Side-chain changes in a minibinder directed at an archaeal rubredoxin-like domain-containing protein

The target is a rubredoxin-like domain-containing protein from Archaea, or possibly one domain of it, with the sequence: MPLKIPESMDTCLYFTNRSVGEGQVMAWVYRKPCPQCKKATMGKPVVKGKVKSRATEYVCPVCGYTEQKTEHEESLNLEAQYTCPECGKQGESSAPYKRKKYKGVLSFVVECVHCQALIPVTKKLKKIKYTKKN

The starting design is a minibinder of 93 residues: DEESFFENLKYLTFYEINDGEFLKFIAKGENFSITLTKKKTENFTSISASINGEEKDFHKFDDDDDDEEDDLLDLLENFYYIFKDVFKIFILQ

Predicted structure:
Amino acid sequence: MPLKIPESMDTCLYFTNRSVGEGQVMAWVYRKPCPQCKKATMGKPVVKGKVKSRATEYVCPVCGYTEQKTEHEESLNLEAQYTCPECGKQGESSAPYKRKKYKGVLSFVVECVHCQALIPVTKKLKKIKYTKKN
Amino acid sequence: DEESFFENLKYLTFYEINDGEFLKFIAKGENFSITLTKKKTENFTSISASINGEEKDFHKFDDDDDDEEDDLLDLLENFYYIFKDVFKIFILQ
Repeated sequence: MPLKIPESMDTCLYFTNRSVGEGQVMAWVYRKPCPQCKKATMGKPVVKGKVKSRATEYVCPVCGYTEQKTEHEESLNLEAQYTCPECGKQGESSAPYKRKKYKGVLSFVVECVHCQALIPVTKKLKKIKYTKKN
Repeated sequence: DEESFFENLKYLTFYEINDGEFLKFIAKGENFSITLTKKKTENFTSISASINGEEKDFHKFDDDDDDEEDDLLDLLENFYYIFKDVFKIFILQ
């Protein structure tokens, strides 16, 4: 089944669209429905209209159900559509939403379905350097 | 490529607007404008772009674990390569 591209960034707790070497990656993580009440998706706490993005937990805004940050995030998958920087082919893959060290940098790592090259995605917008001749 | 990105910058006039919660960077040509908006509240960051008034989202995260901050030049370069065909339509016609 093809991956569903998000209709809105509001449905995602993470979204990025960036270049990687000569390729490109669009990647996202959908918000999880609250397993207790199912009336809302889990997100960071909101206090007096302010989102607490550094909180160590995700909460349901309707019923207050809470999960620790690492437990919540590692239960999720990062989904990606890409043009592979190694082989140039377009593909779709998913990976756990858990960073691992790739060439010295913590990245989400997606595998190209065509050539099995590892496609790194840093959490924030910064480029992983591909070696080029000057 | 890097030379092509920098060559296209010379056709644009740049403006920066910082009102504390929003940092906007506006690049304008004759019949073409791009607005990059970085919204930074106390607790989250999102980055969107508009091309001639049409908004495109390209980066957002809920959890801020104190990674390095984004560099504006890196933002522009990523935006250019994602939307370079749009740039060609407006700059090279």

All structures and binding effects described here are computed, and none has been measured.

The site combines an exposed target strand with loops rich in lysine and arginine. The binder's fifth strand pairs with the target through backbone hydrogen bonds, from binder Phe58, Lys60 and Asp62 to target Asn17, Phe15 and Leu13, respectively. An acidic binder loop follows, forming salt bridges with target Lys44, Arg54, Lys69, Arg99, Lys123 and Lys124, while the binder's second helix lies against target Asn17, Arg18, Ser19 and Leu125. Each mutant is made from and compared with the baseline, the best design so far, which is initially the starting design.

His59Asp is predicted to impair binding. In the baseline, this fifth-strand histidine rests against target Tyr14, Lys124 and Leu125 and hydrogen bonds to Thr16. The mutant has no reliably modelled complex. Aspartate offers less packing surface than the ring, a loss that this version of the binder may be unable to offset.

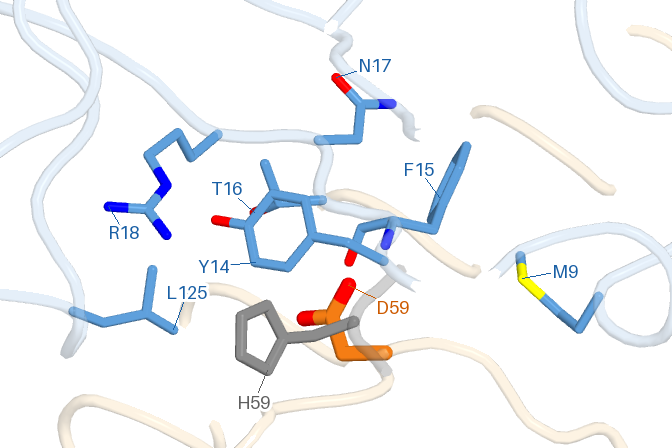
His59Asp, with the old side chain in gray, the new one in orange and target residues, including Tyr14, Thr16, Arg18 and Leu125, in blue. Here and below, any dashes link polar atoms that lie close in one sampled model; the description keeps to bonds found in a majority of the models.

The mutant carrying Lys60Ile is predicted to underperform the baseline. Besides pairing with target Phe15, the lysine lies against target Met9 and hydrogen bonds to the backbone of Cys12. Isoleucine would relieve the like-charge approach to target Arg31, but its side chain cannot donate a hydrogen bond. That loss may matter more, although the mutant's placement is uncertain.

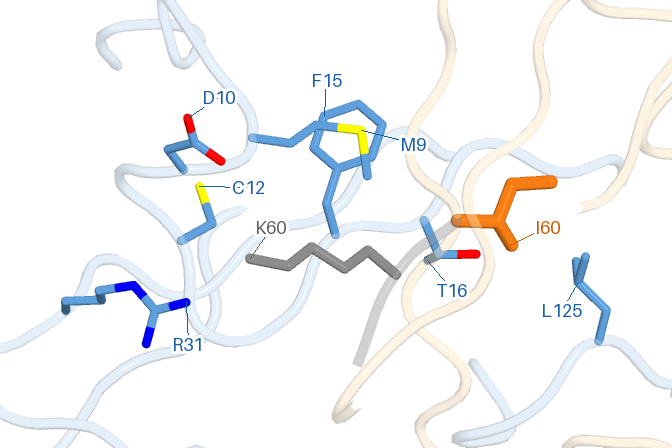
Lys60Ile, laid onto the baseline pose, near target Met9, Cys12, Phe15 and Arg31.

With Asp62Val/Asp63Ala/Ile82Asn, the binder is expected to bind less strongly. Binder Asp62 forms a salt bridge with target Arg31, and Asp63, in the loop, does so with target Lys44, Lys69 and Lys123. On the binder's second helix, Ile82 contacts target Asn17 and Arg18. No dependable pose emerges, and the cost of removing the charges cannot be separated from that of making the helix position polar.

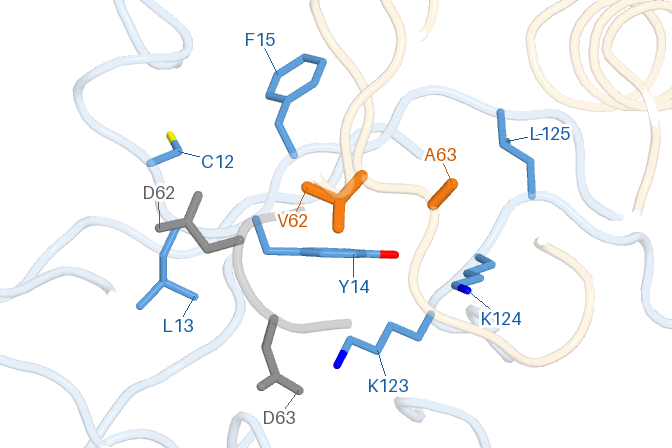
Asp62Val and Asp63Ala, laid onto the baseline pose, near target Leu13, Tyr14 and Lys123.

Here Asp62Glu/Asp70Met/Ile82Val lowers predicted binding. The changes lengthen the acid facing target Arg31, remove a loop carboxylate that hydrogen bonds to the backbone of target Leu125, and trim the helix side chain beside target Asn17 and Arg18. Any of them could contribute, and the new contacts cannot be assigned with confidence.

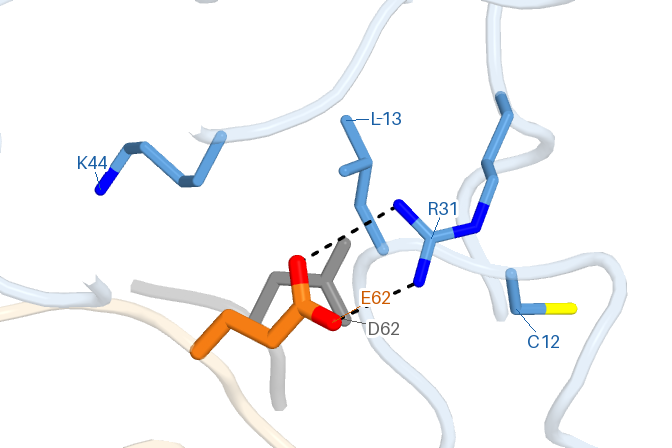
Asp62Glu with target Cys12, Leu13, Arg31 and Lys44.

The complex formed with Phe44Tyr/His59Phe/Ile82Val is modelled as looser than that of the baseline. Binder Phe44, on the fourth strand, only grazes target Val51. Phenylalanine at binder position 59 keeps a ring but cannot reproduce the hydrogen bond to target Thr16, and valine again shortens the side chain at 82. Without a credible pose, these remain possible causes only.

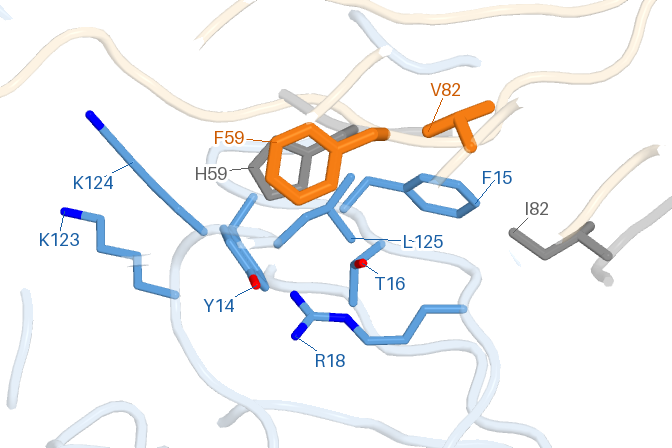
His59Phe and Ile82Val with target Tyr14, Thr16, Arg18 and Leu125.

Phe58Ile is predicted to improve binding by a large margin, and this mutant becomes the baseline. Position 58 keeps its backbone hydrogen bond to target Asn17, so the differences lie elsewhere. Binder Asp57 gains packing against target Phe15 and a hydrogen bond to the Met9 backbone, and binder His59 gains one to the Phe15 backbone. Beta-branched residues favor extended conformations, so isoleucine may settle the pairing strand into a better fit. The gain comes despite lost salt bridges to target Lys124 and Lys127 and lost packing between binder Leu75 and target Leu125.

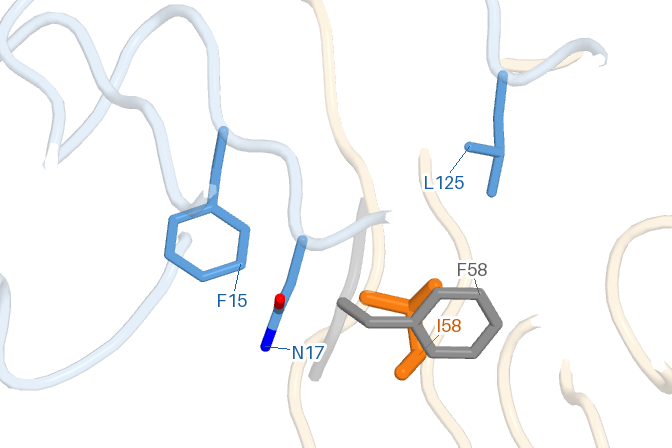
Phe58Ile with target Phe15, Asn17 and Leu125.

The mutant carrying Asp63Gly/Glu69Ala/Ile82Ala is predicted to fall far short of the new baseline. Glycine gives up the salt bridges to target Lys44, Lys69 and Lys123 and merely brushes Ser53. Binder Ile82 rests on target Leu125 in this baseline, whereas Ala82 has no lasting contact. Binder Ala69, replacing a loop residue with no steady partner, only skims that leucine. The pose shifts and binder Phe61 leaves target Lys123 and Lys124, suggesting that the lost contacts help hold the strand in place.

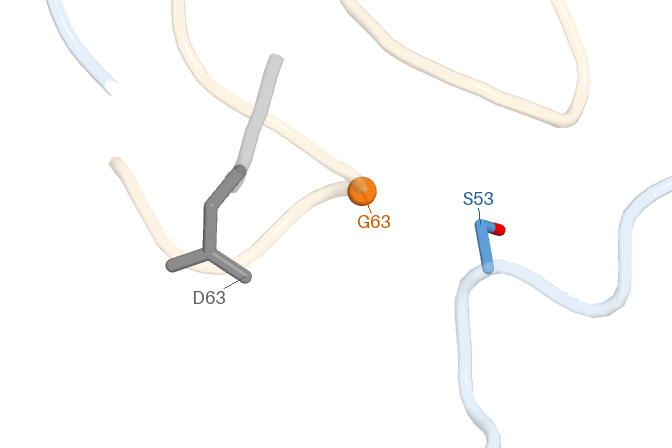
Asp63Gly near target Ser53, with the baseline binder laid onto the new pose.

With Tyr81Leu, the binder is expected to bind much less strongly. This second-helix tyrosine lies against target Lys126 and Lys127, while leucine makes no persistent contact. A long aromatic side chain plausibly reaches the hydrocarbon stems of these lysines where leucine cannot. Further along the helix, binder Asp85 loses its packing against target Ser19, and binder Lys88 its hydrogen bond to the target Gly21 backbone.

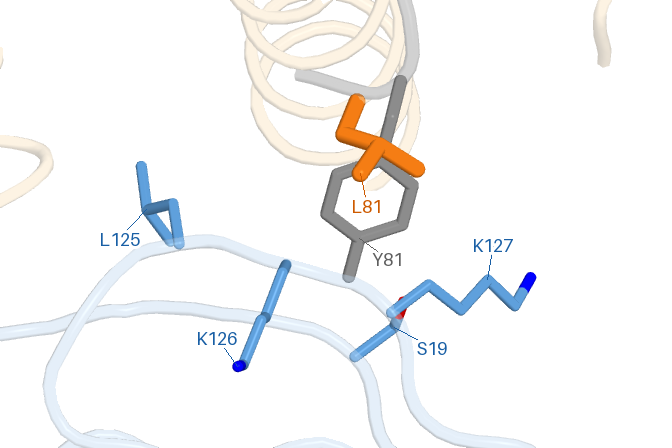
Tyr81Leu with target Ser19, Leu125, Lys126 and Lys127.

Here Glu69Leu sharply lowers predicted binding. Neither loop residue holds a steady contact with the target, so direct contacts do not explain the result. Elsewhere, binder His59 loses its packing against target Lys124 and its hydrogen bonds to the backbone of Lys123 and Leu125. An indirect effect through the loop's charge or shape is possible.

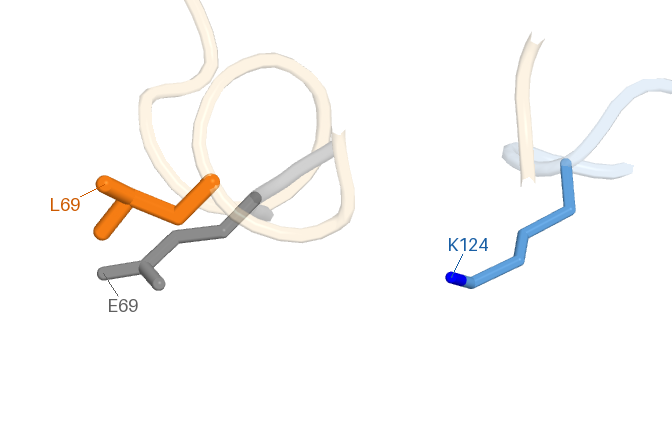
Glu69Leu with target Lys124.

The complex formed with Ser46Val/His59Val/Ile82Ala is modelled as far looser than that of the baseline. Binder Ser46, on the fourth strand, has only marginal contact with target Met9. Binder His59, however, links the target strand at Tyr14 to Thr16 with the target loop at Lys123 to Leu125. Valine lacks its ring and polar atoms, and alanine at 82 offers target Leu125 less surface. Both could matter, but the mutant cannot be placed reliably.

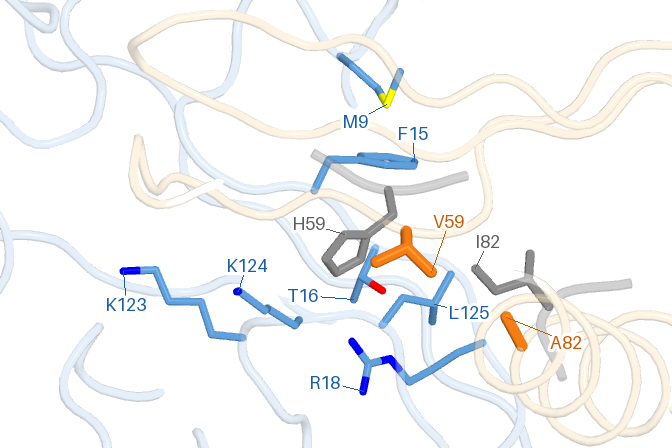
His59Val and Ile82Ala, laid onto the baseline pose, near target Phe15, Thr16 and Leu125.

His59Asn/Asp62Glu/Glu68Pro is expected to impair binding severely. Asparagine can hydrogen bond but lacks the ring that lies between the target strand and loop, and glutamate lengthens the acid paired with target Arg31. Proline removes a charge and constrains the binder loop where it lightly touches target Lys124. No convincing complex is obtained to distinguish these effects.

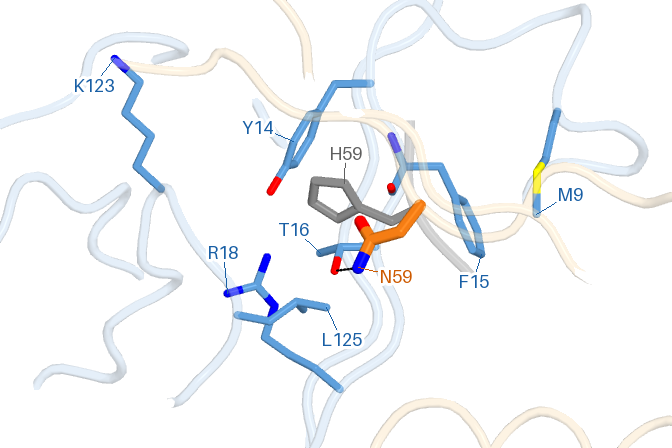
His59Asn with target Tyr14, Thr16, Lys123 and Leu125.

The mutant carrying Glu2Lys/Glu68Arg/Asp70Glu is predicted to underperform the baseline. Position 2, in the first helix, has no stable target contact before or after. In the binder loop, Arg68 loses the glancing contact with target Lys124 and Glu70 now lies against that lysine, while binder Asp63 loses its salt bridge to target Lys44 and its packing there and at Lys69. Turning two acids into bases plausibly weakens attraction to this positively charged site.

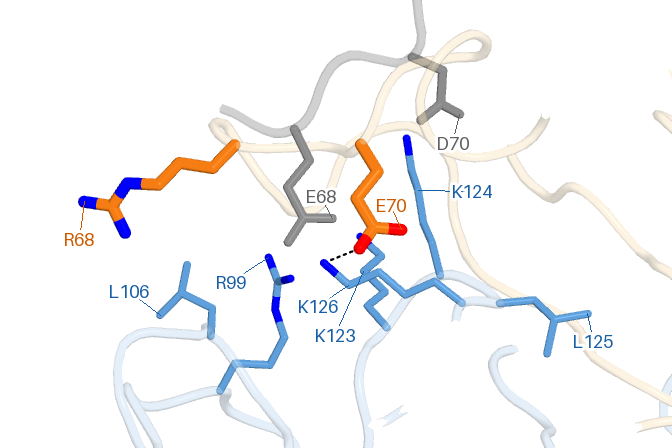
Glu68Arg and Asp70Glu with target Arg99, Lys123, Lys124 and Lys126.

With Asp70Met/Asp85Glu/Ile89Gln, the binder is expected to bind much less strongly. Neither residue at position 70 engages the target steadily. On the second helix, Glu85 still contacts and hydrogen bonds to target Ser19 but lacks aspartate's bond to its backbone. Binder position 89 trades packing against target Arg18 and Gln24 for a hydrogen bond to Asn17, and binder Lys88 releases the target Gly21 backbone. A polar contact may be a poor substitute for isoleucine's packing, although that change is not isolated.

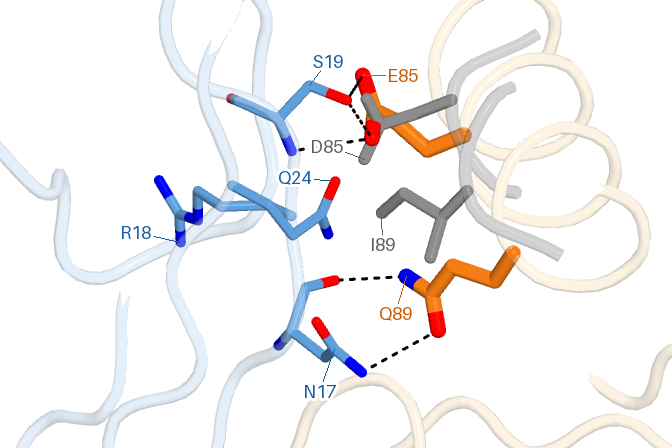
Asp85Glu and Ile89Gln with target Asn17, Arg18, Ser19 and Gln24.

Here Glu69Arg greatly lowers predicted binding. The glutamate has no fixed partner on the target, yet the arginine mutant has no trustworthy pose. Together with Glu69Leu, this suggests that the acid contributes through long-range attraction or the conformation of the loop.

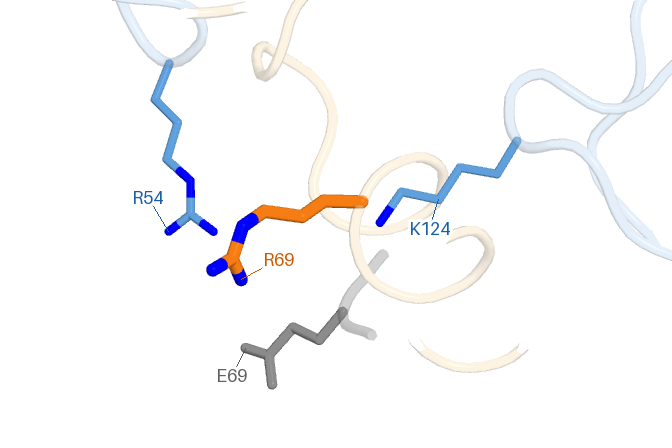
Glu69Arg, laid onto the baseline pose, near target Arg54 and Lys124.

The complex formed with Thr41Glu/His59Asp/Asp85Glu is modelled as tighter than that of the baseline, and these changes join Phe58Ile in a new baseline. Position 41, on the third strand, makes no steady contact in either form, but neighboring binder Glu42 gains a salt bridge to target Arg31 and packing against Val51, and binder Asn43 meets target Ser53. Binder Asp59 packs less extensively than histidine, yet keeps the hydrogen bonds to target Thr16 and the Leu125 backbone and adds a salt bridge to Arg18. Binder Glu85 retains the hydrogen bonds to target Ser19, while binder Asp62 leaves target Leu13 and Arg31. Since His59Asp alone is unfavorable in the starting design, its effect may depend on Ile58 or on the accompanying changes, and no single change can be credited.

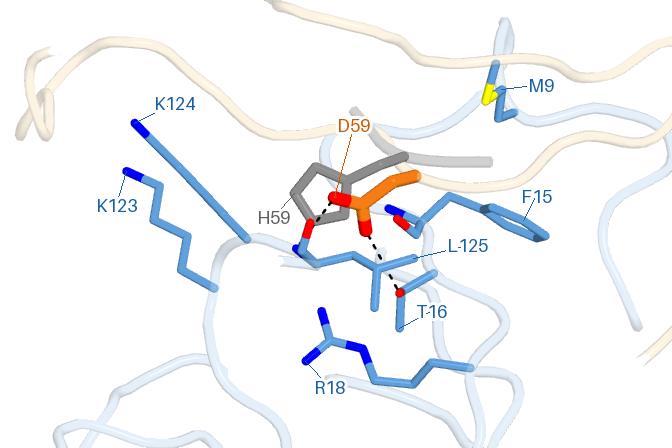
His59Asp with target Thr16, Arg18, Lys124 and Leu125.

Asp62Glu makes no appreciable difference to predicted binding, and the baseline keeps aspartate. Both acids sit near the like charge of target Glu73 and make a backbone hydrogen bond to target Lys123. Glutamate loses the salt bridge to that lysine, but binder Asp64 takes it up in place of target Lys44. Binder Asp65 also gains target Arg54 as binder Glu42 loses target Arg31, so the exchanges appear to balance.

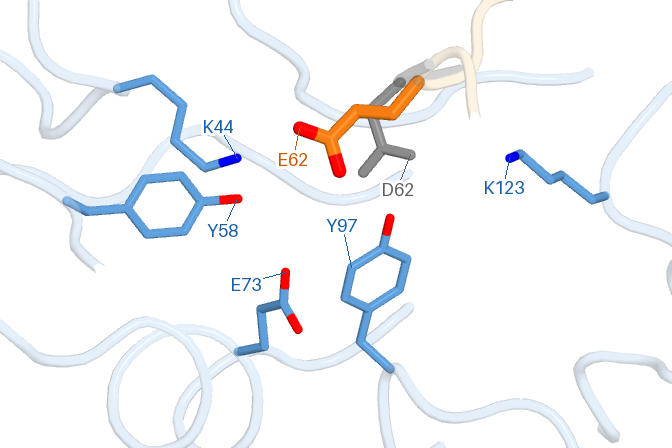
Asp62Glu with target Lys44, Glu73 and Lys123.

The mutant carrying Asp62Glu/Ile82Ala/Ile89Gln is predicted to bind far more weakly than the baseline. Binder Glu62 loses the salt bridge to target Lys123 and gains a hydrogen bond to target Tyr58. On the helix, Ala82 scarcely reaches target Leu125, and Gln89 exchanges packing against target Arg18 for a hydrogen bond to Asn17. Because Asp62Glu alone is about neutral, the loss of one or both isoleucines is the likelier cause.

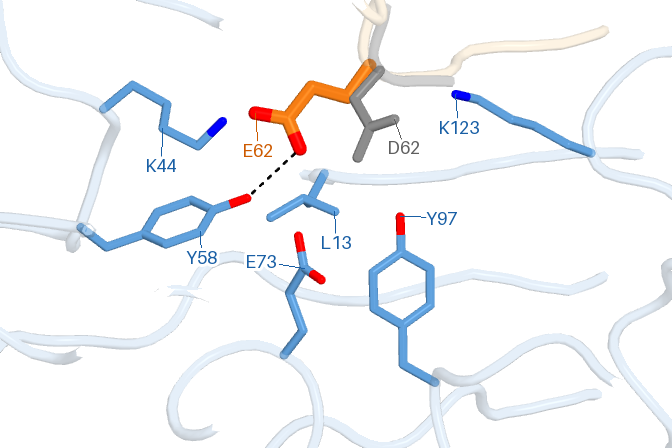
Asp62Glu with target Leu13, Tyr58, Glu73 and Lys123.

With Glu42Val/Asp62Gln/Asp64Asn, the binder is expected to bind much less strongly. In the baseline, these acids form salt bridges with target Arg31, Lys123 and Lys44, respectively, which neutral replacements cannot do. The mutant's pose is unresolved, but the lost attraction presumably outweighs any relief from repulsion by target Glu73.

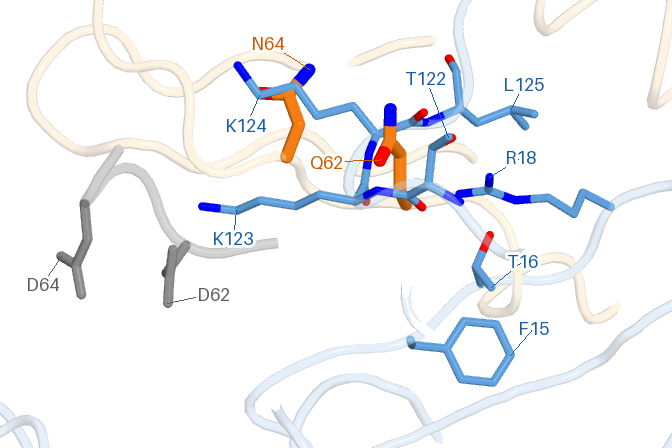
Asp62Gln and Asp64Asn, laid onto the baseline pose, near target Lys123, Lys124 and Leu125.

The best design overall carries Thr41Glu/Phe58Ile/His59Asp/Asp85Glu. It has a confidently modelled interface and is predicted to bind far better than the starting design. Its sequence is: DEESFFENLKYLTFYEINDGEFLKFIAKGENFSITLTKKKEENFTSISASINGEEKDIDKFDDDDDDEEDDLLDLLENFYYIFKEVFKIFILQ

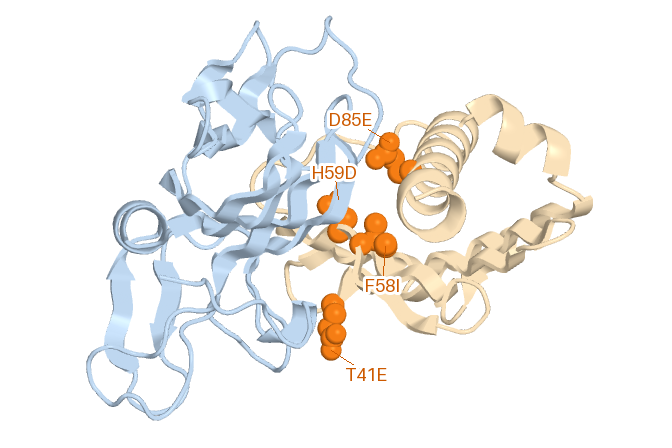
The whole final complex, with the target in pale blue, the binder in pale orange and the side chains that differ from the start as orange spheres.

For this target, the predictions favor a binder strand that pairs with target Phe15 and Asn17. Isoleucine at binder position 58 gives the clearest gain, and lysine is preferred to isoleucine at 60. Position 59 appears to want a side chain that hydrogen bonds to target Thr16 while reaching Leu125: histidine, or aspartate in the company of Glu41, Ile58 and Glu85. The second helix supplies packing, with an aromatic Tyr81 against target Lys126 and Lys127, Ile82 against target Leu125 and Ile89 against target Arg18, while an acid at 85 hydrogen bonds to target Ser19.

Around this core, the predictions favor acids at binder positions 42, 62, 64 and 65 to meet the target's lysines and arginines, and at 69 even without a steady partner. They disfavor neutralizing or reversing the charge of the acidic loop and replacing Tyr81 with leucine. Smaller or more polar residues at 82 and 89 also appear best avoided, although that evidence comes only from combined changes.